Engineer: One glutamine stands out on this target, an XRE family transcriptional regulator from Bacillales: its backbone pairs directly with the backbone of our antibody Fv.

The target sequence is: MVRAKLRMLRKQRGITQTFISGKLGFKHPSGYSNIENGRNGLSLEHAKIISDILGVPLEELTEDAKETFLSA

The starting Fv is: VH: QVQLQQSGAELVRPGTSVKISCKASGYTFTLFGMGWVKQRPGHGLEWIGDIFPAKGITNYNEKFKGKATLTADTSSSTAYMQLSSLTSEDSAVYFCATLQGEFIYWGQGTTLTVSS VL: DIQMTQSSSSFSVSLGDRTTITCKASEDIENLLAWFQQKPGNAPRLLISGASSLQTGVPSRFSGSGSGKDYTLSITSLQTEDVATYYCQQDLSDFYTFGGGTKLEIK

Predicted complex (target, then binder):
Amino acid sequence: MVRAKLRMLRKQRGITQTFISGKLGFKHPSGYSNIENGRNGLSLEHAKIISDILGVPLEELTEDAKETFLSA
Amino acid sequence: QVQLQQSGAELVRPGTSVKISCKASGYTFTLFGMGWVKQRPGHGLEWIGDIFPAKGITNYNEKFKGKATLTADTSSSTAYMQLSSLTSEDSAVYFCATLQGEFIYWGQGTTLTVSS
Amino acid sequence: DIQMTQSSSSFSVSLGDRTTITCKASEDIENLLAWFQQKPGNAPRLLISGASSLQTGVPSRFSGSGSGKDYTLSITSLQTEDVATYYCQQDLSDFYTFGGGTKLEIK
């Protein structure tokens, strides 16, 4: 399940998957790309960092993260 | 009506630097990335890099690291590309384009001629 | 590094005919492909995004198709204003790449 809105917001800003992956503390770009492609869940902690990088309110991301966040 | 207005043609000597401007209007400048593309006759289109003006985050094609420097002035809605240590290989038309998911809106192009 | 190949650099077509332009990626690009039109002295113009999504204001005689590595741009009922060079471009990677371009000429 691709997180299409997240991908759109990132691409519209010219921000790379490599850049976000690094900011999330991953060693490889696949850390973020697996989140964007829906292979991995989006945690609240990651959603906060991504929200700051993209300059969007957290709620624009919480639909994609709500299963992970709410089940904590 | 989105418009990207680029600075005029440049004729410069090798070894110098040039700064090309791209003034944006008709949209919220800080919400979208601004990309830069090089076109040489017979060489097609080559992506140089982009900048997210709200955060100053840049992404460069590895080929252009050290050659191009991208900046933005949010108060004037203007993006800049500086090209350094110019050679004849840098003679080209340079375009700015918005990154609204794709390269939807383009500037008119700036012709750079580096002559000996 | 994803290479984009447009096998034909140019070809001649008749007004009113259907024309197709092909583009091949060196690896699967997941339909993250755009088509641009460029006329001499002008900037490129986005026609198609996402392999098949027609950009607003682009005539419906343009369409895109394909998947994986192989993509096509189709122009039906070719008109004089369609004489241009056409470029494909992938945006799957963090590093955009363009095809070499295909120039259409009227015979």

Analyst: That is target Q12, hydrogen-bonded to heavy-chain G33. Numbering runs sequentially along each chain, without an antibody numbering scheme. Every structure and binding verdict here comes from computation rather than experiment.

Engineer: Does the heavy-chain G33->D mutant bind more tightly or more loosely than the template, meaning our best design so far?

Analyst: Far more loosely, by prediction. The glycine bonds to target Q12, whereas aspartate yields no reliable model of the complex. Such a close backbone approach probably leaves little room for a side chain.

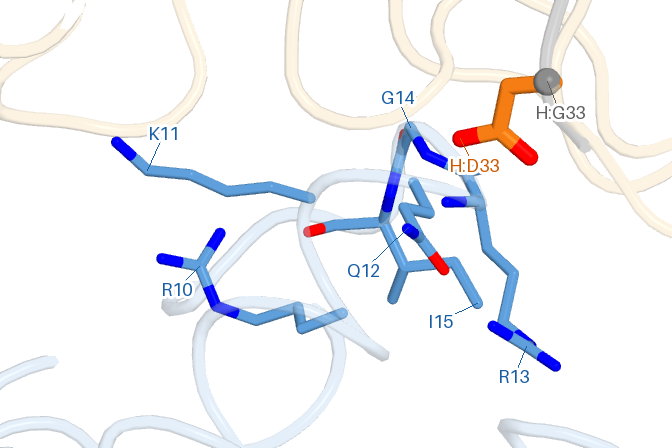
Heavy-chain G33->D on the template's pose near target R10 through I15, with the old residue gray, the new orange and the target's blue. Here and below, any dashes link polar atoms that lie close in one sampled model; only those that persist from model to model count as bonds in the text.

Engineer: Does binding survive heavy-chain L31->G and K55->R intact?

Analyst: Yes, predicted binding is about level, so the template stays. Heavy-chain L31 grazes target Q12 and R13, and glycine grazes only R13. Arginine keeps lysine's hydrogen bond to the target D52 backbone but loses the salt bridge, which seems dispensable in this pairing.

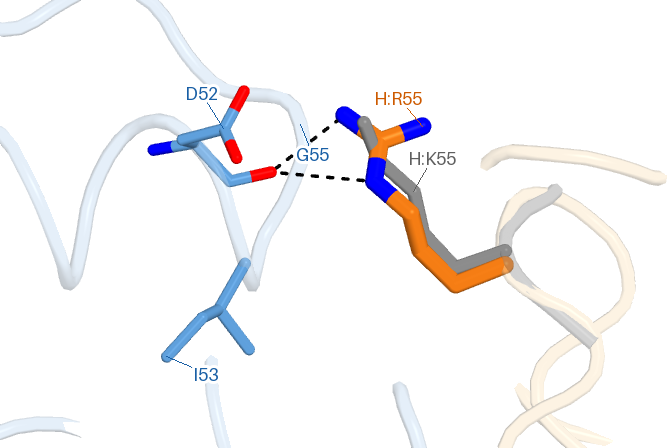
Heavy-chain K55->R beside target D52, I53 and G55.

Engineer: What verdict would you give heavy-chain F52->L?

Analyst: Unfavourable; predicted binding falls sharply. This CDR-H2 ring rests against target R13, I15 and L54, and with leucine the antibody cannot be placed with confidence. Leucine is also hydrophobic, but probably lacks the broad face to span that patch.

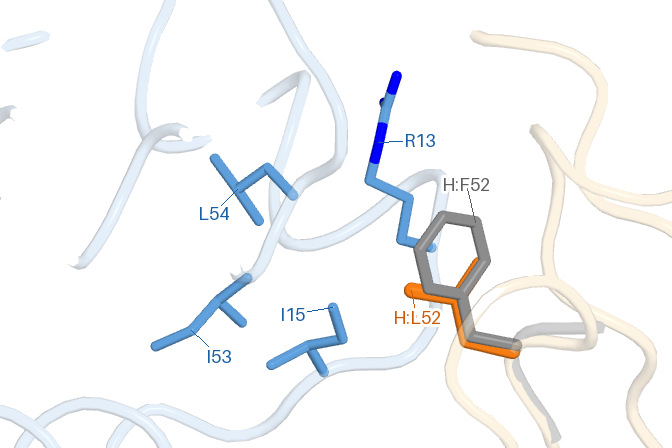
Heavy-chain F52->L on the template's pose, with target R13, I15, I53 and L54.

Engineer: Is binding tighter or looser with heavy-chain G101->T?

Analyst: Tighter in the prediction, and this mutant becomes the template. The CDR-H3 glycine only brushes target Q12, while threonine brushes M8 too. It may fill a little space or steady the loop, though such faint contacts hardly explain the gain.

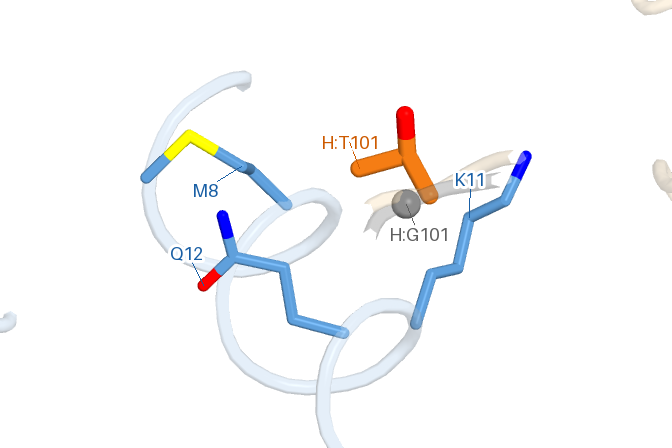
Heavy-chain G101->T near target M8, K11 and Q12.

Engineer: Does binding hold up under heavy-chain I57->N?

Analyst: No, it is predicted to weaken greatly. Isoleucine covers target I15 and F19; asparagine instead hydrogen-bonds to the target G14 backbone, and the antibody shifts. New contacts appear, including a salt bridge from light-chain E30 to target R39, but heavy-chain F32 and G33 lose their hold on target Q12. A polar amide seems ill suited to this hydrophobic patch.

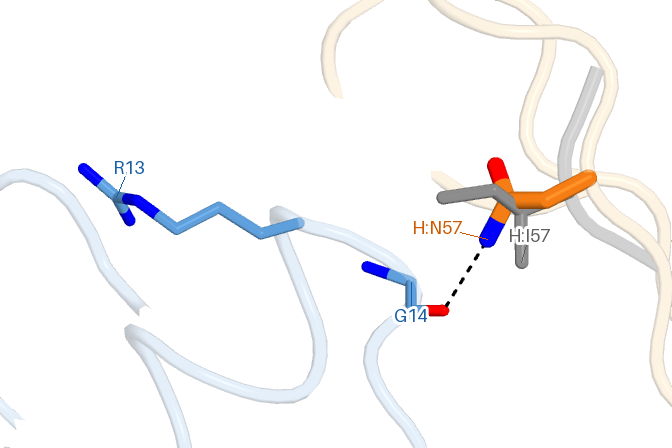
Heavy-chain I57->N near target R13 and G14, with the template laid onto the new pose.

Engineer: How do you rate heavy-chain T101->I?

Analyst: Neutral; computed binding is flat, and threonine stays. Isoleucine trades light touches on target M8 and Q12 for firmer packing against M8. That hydrophobic match brings no evident net benefit.

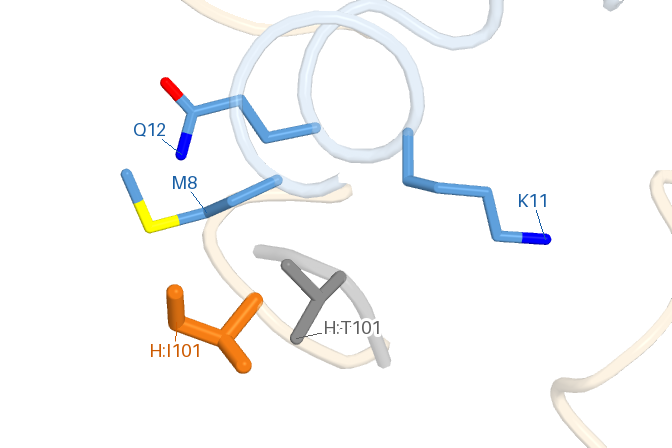
Heavy-chain T101->I near target M8, K11 and Q12.

Engineer: Does light-chain L32->V tighten or loosen binding?

Analyst: It loosens predicted binding. The CDR-L1 leucine just reaches target R7 and K11, and valine reaches only K11. The shorter side chain may leave this edge less well covered.

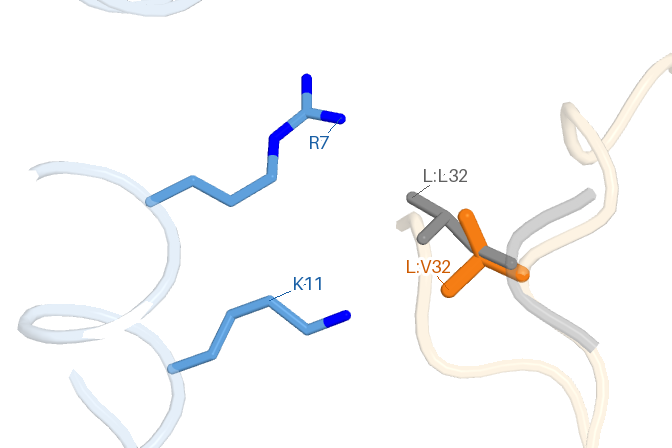
Light-chain L32->V beside target R7 and K11.

Engineer: Does binding survive heavy-chain L31->R together with light-chain S93->T?

Analyst: Yes, and it is predicted to improve, so both replacements enter the template. Heavy-chain L31 skims target Q12 and R13, while arginine puts a like charge near R13, normally a cost. Light-chain S93 has no stable contact, but threonine bonds through its backbone to target K11. The heavy-chain Q100 backbone also gains a bond to target Q12. These bonds may outweigh the repulsion, though neither replacement can be credited alone.

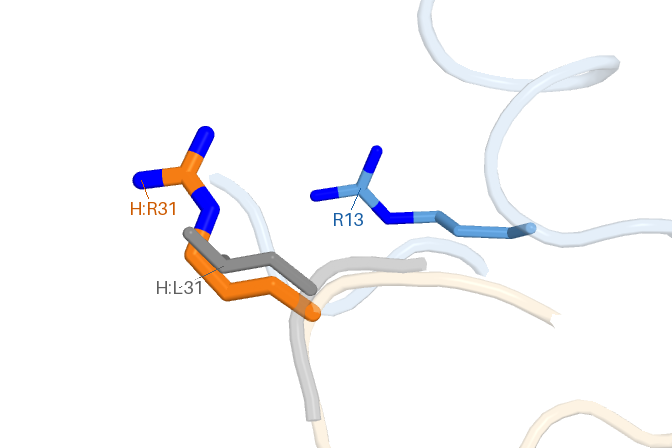
Heavy-chain L31->R beside target R13.

Engineer: What is the verdict on heavy-chain R31->N with heavy-chain I57->L?

Analyst: Unfavourable; modelled binding goes down. Asparagine removes the like charge and lightly touches target Q12 and R13, and leucine still covers target I15 and F19. However, heavy-chain D50 loses its packing against target G14, as does heavy-chain F52 against target L54. Leucine's different branching may unsettle its neighbours, but the replacements' effects cannot be separated.

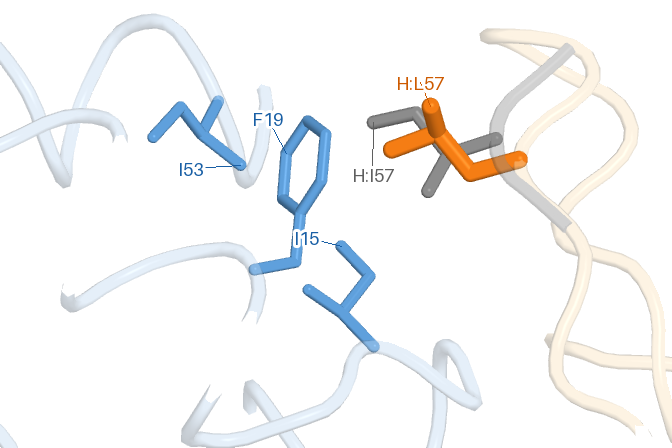
Heavy-chain I57->L near target I15, F19 and I53.

Engineer: Does the heavy-chain L99->F mutant hold the target more tightly or more loosely?

Analyst: Much more loosely, the prediction says. Leucine sits against target Q12, and phenylalanine gives no trustworthy bound arrangement. The larger ring probably crowds the space around that glutamine.

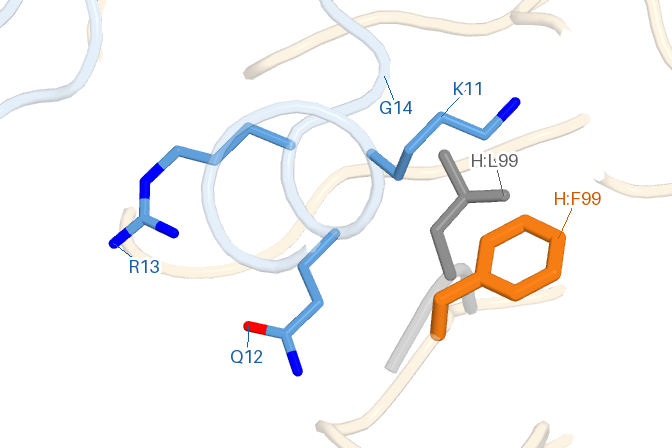
Heavy-chain L99->F on the template's pose, with target K11 through G14.

Engineer: Does binding come through light-chain L32->F intact?

Analyst: Yes, it is computed to be about the same, and leucine stays. In this template leucine only grazes target R7, whereas the ring lies against it. Taken with valine, this suggests that reach matters here but further bulk adds little.

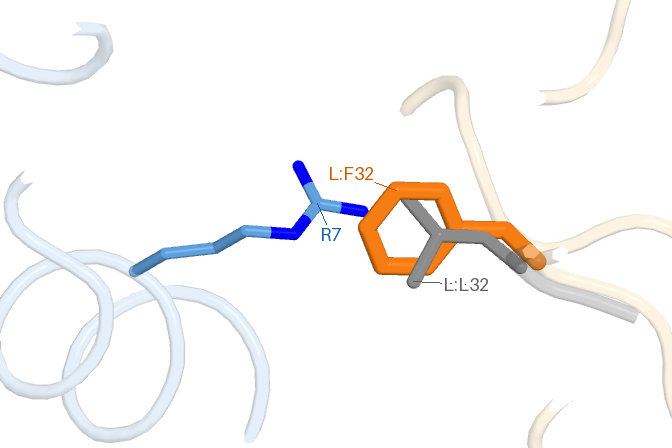
Light-chain L32->F beside target R7.

Engineer: How would you judge heavy-chain G33->S?

Analyst: Unfavourable; expected binding drops steeply. Glycine's backbone pairing with target Q12 gives way to a complex that cannot be modelled reliably. Serine is small and uncharged, so limited space or a need for glycine's backbone flexibility fits both it and aspartate better than charge does.

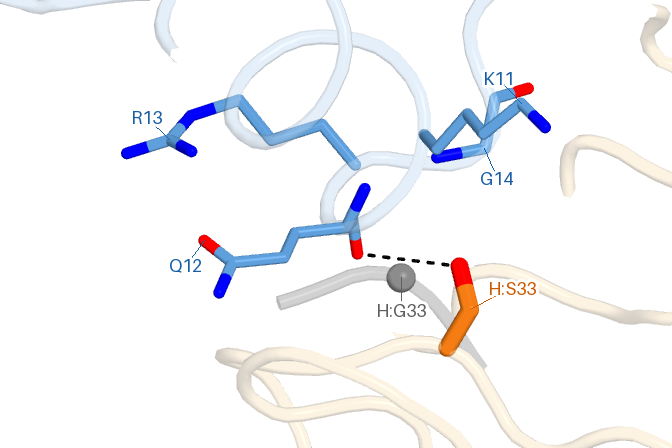
Heavy-chain G33->S near target K11 through G14.

Engineer: Is the light-chain Y96->V mutant tighter or looser than the template?

Analyst: Looser, as modelled. This CDR-L3 tyrosine lies against target K11 and hydrogen-bonds to it, while valine makes no lasting contact. Backbone bonds from light-chain D91 and L92 to target R7, and from light-chain T93 to target K11, also vanish. New contacts, including a salt bridge from light-chain E30 to target R7, apparently fail to compensate.

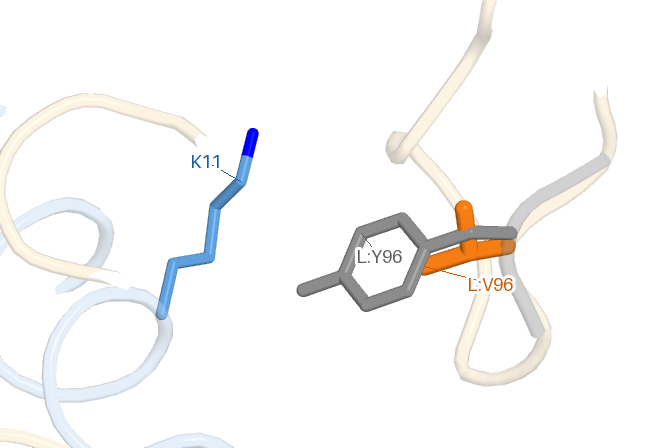
Light-chain Y96->V beside target K11.

Engineer: Does binding withstand heavy-chain F52->S?

Analyst: No, predicted binding weakens severely. The ring spans target R13, I15 and L54, and with serine no convincing complex emerges. As with leucine, the likely cause is the missing aromatic surface.

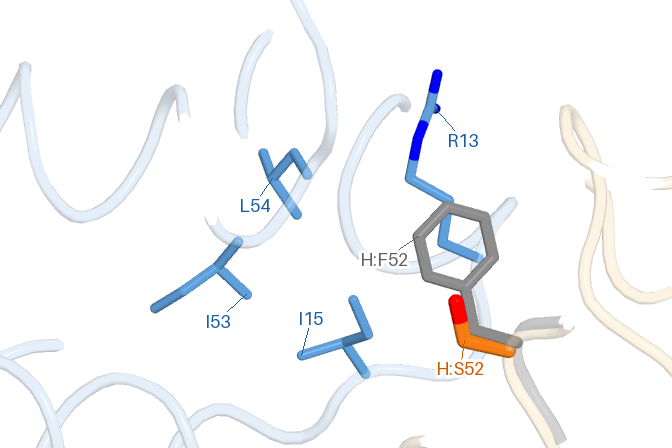
Heavy-chain F52->S on the template's pose, with target R13, I15, I53 and L54.

Engineer: What verdict do heavy-chain R31->Y and I51->E get together?

Analyst: Strongly unfavourable for predicted binding. Both original residues lie near target R13, but neither replacement keeps a steady contact, and the antibody sits differently. Heavy-chain I51 scarcely meets the target, so a charge there may act by disturbing CDR-H2's own packing. The tyrosine could also contribute.

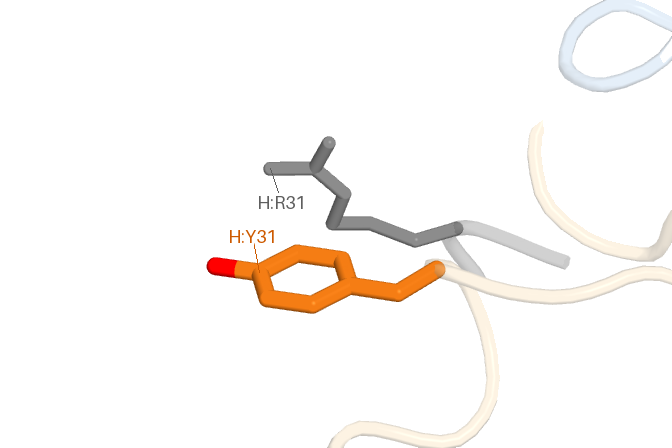
Heavy-chain R31->Y, with the template laid onto the new pose and no target residue close enough to draw.

Engineer: Does heavy-chain D50->Y make binding tighter or looser?

Analyst: Tighter by prediction, and it joins the template. Aspartate rests on target G14, and tyrosine extends over T16 too. Glycine leaves the target backbone exposed, which plausibly suits a flat ring. Heavy-chain N59 gains a hydrogen bond to target T16, light-chain E30 a salt bridge to target R7, and light-chain D91 packing against target K11. Heavy-chain R31 is no longer close to target R13's charge, although light-chain D91 and L92 lose their backbone bonds to target R7.

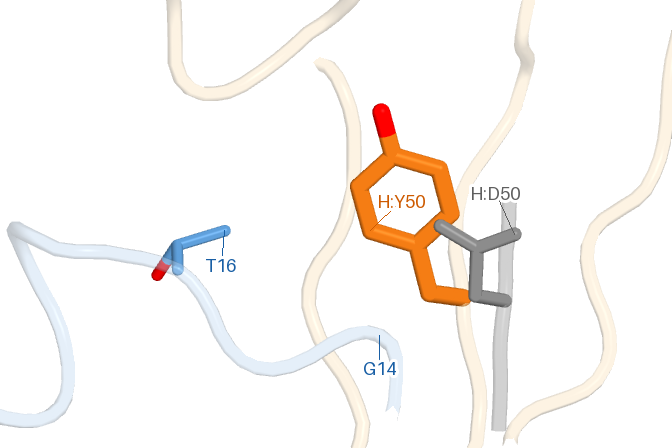
Heavy-chain D50->Y beside target G14 and T16.

Engineer: On this template, does binding survive heavy-chain G33->S?

Analyst: No, it is predicted to weaken greatly. Serine keeps the backbone pairing with target Q12, adds a bond to that backbone and presses against target R13. Light-chain L92 gains a backbone bond to target Q17, but light-chain E30 loses its salt bridge and D91 its packing. These contacts do not fully explain so large a drop; fitting in a side chain may strain the interface.

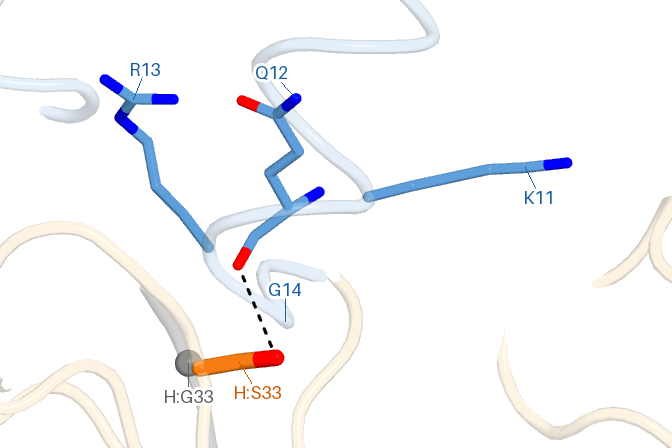
Heavy-chain G33->S with target K11, Q12, R13 and G14.

Engineer: Which design comes out best overall?

Analyst: The one carrying heavy-chain L31->R, D50->Y and G101->T with light-chain S93->T. Its predicted binding is far better than the starting design's, and its interface is modelled with confidence.

Its sequence is: VH: QVQLQQSGAELVRPGTSVKISCKASGYTFTRFGMGWVKQRPGHGLEWIGYIFPAKGITNYNEKFKGKATLTADTSSSTAYMQLSSLTSEDSAVYFCATLQTEFIYWGQGTTLTVSS VL: DIQMTQSSSSFSVSLGDRTTITCKASEDIENLLAWFQQKPGNAPRLLISGASSLQTGVPSRFSGSGSGKDYTLSITSLQTEDVATYYCQQDLTDFYTFGGGTKLEIK

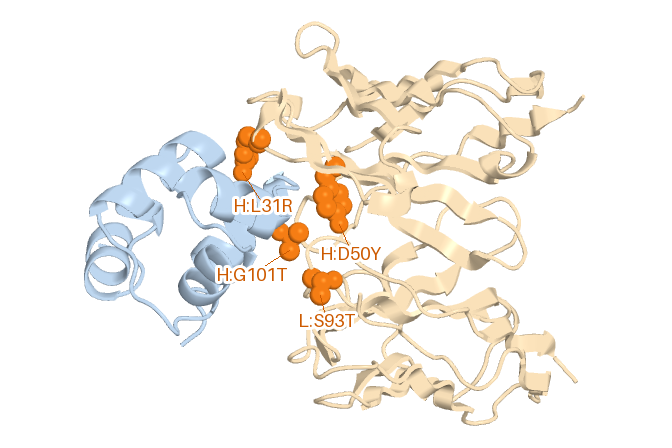
The whole final complex, with the target pale blue, the binder pale orange and the side chains that differ from the start as orange spheres.

Engineer: What does this target want from a binder?

Analyst: The predictions favour a close fit around target Q12, with glycine at heavy-chain 33, flanked by heavy-chain F32 and L99. Across target R13 to T16, F19 and L54, they favour aromatic rings at heavy-chain 50 and 52 and hydrophobic isoleucine at 57. Threonine or isoleucine suits heavy-chain 101, near target M8.

Target K11 is met by acidic light-chain D91 and aromatic Y96. Further polar contacts join light-chain E30 to target R7, light-chain D94 to target Q17 and T18, heavy-chain N59 to target T16, and heavy-chain K55 to target D52, though none is tested alone. Heavy-chain R31 and light-chain T93 are supported only as a pair.

In the heavy chain, the predictions argue against a side chain at 33, a bulky ring at 99, losing the ring at 52 and a polar residue at 57. In the light chain, they argue against shortening 32 or 96.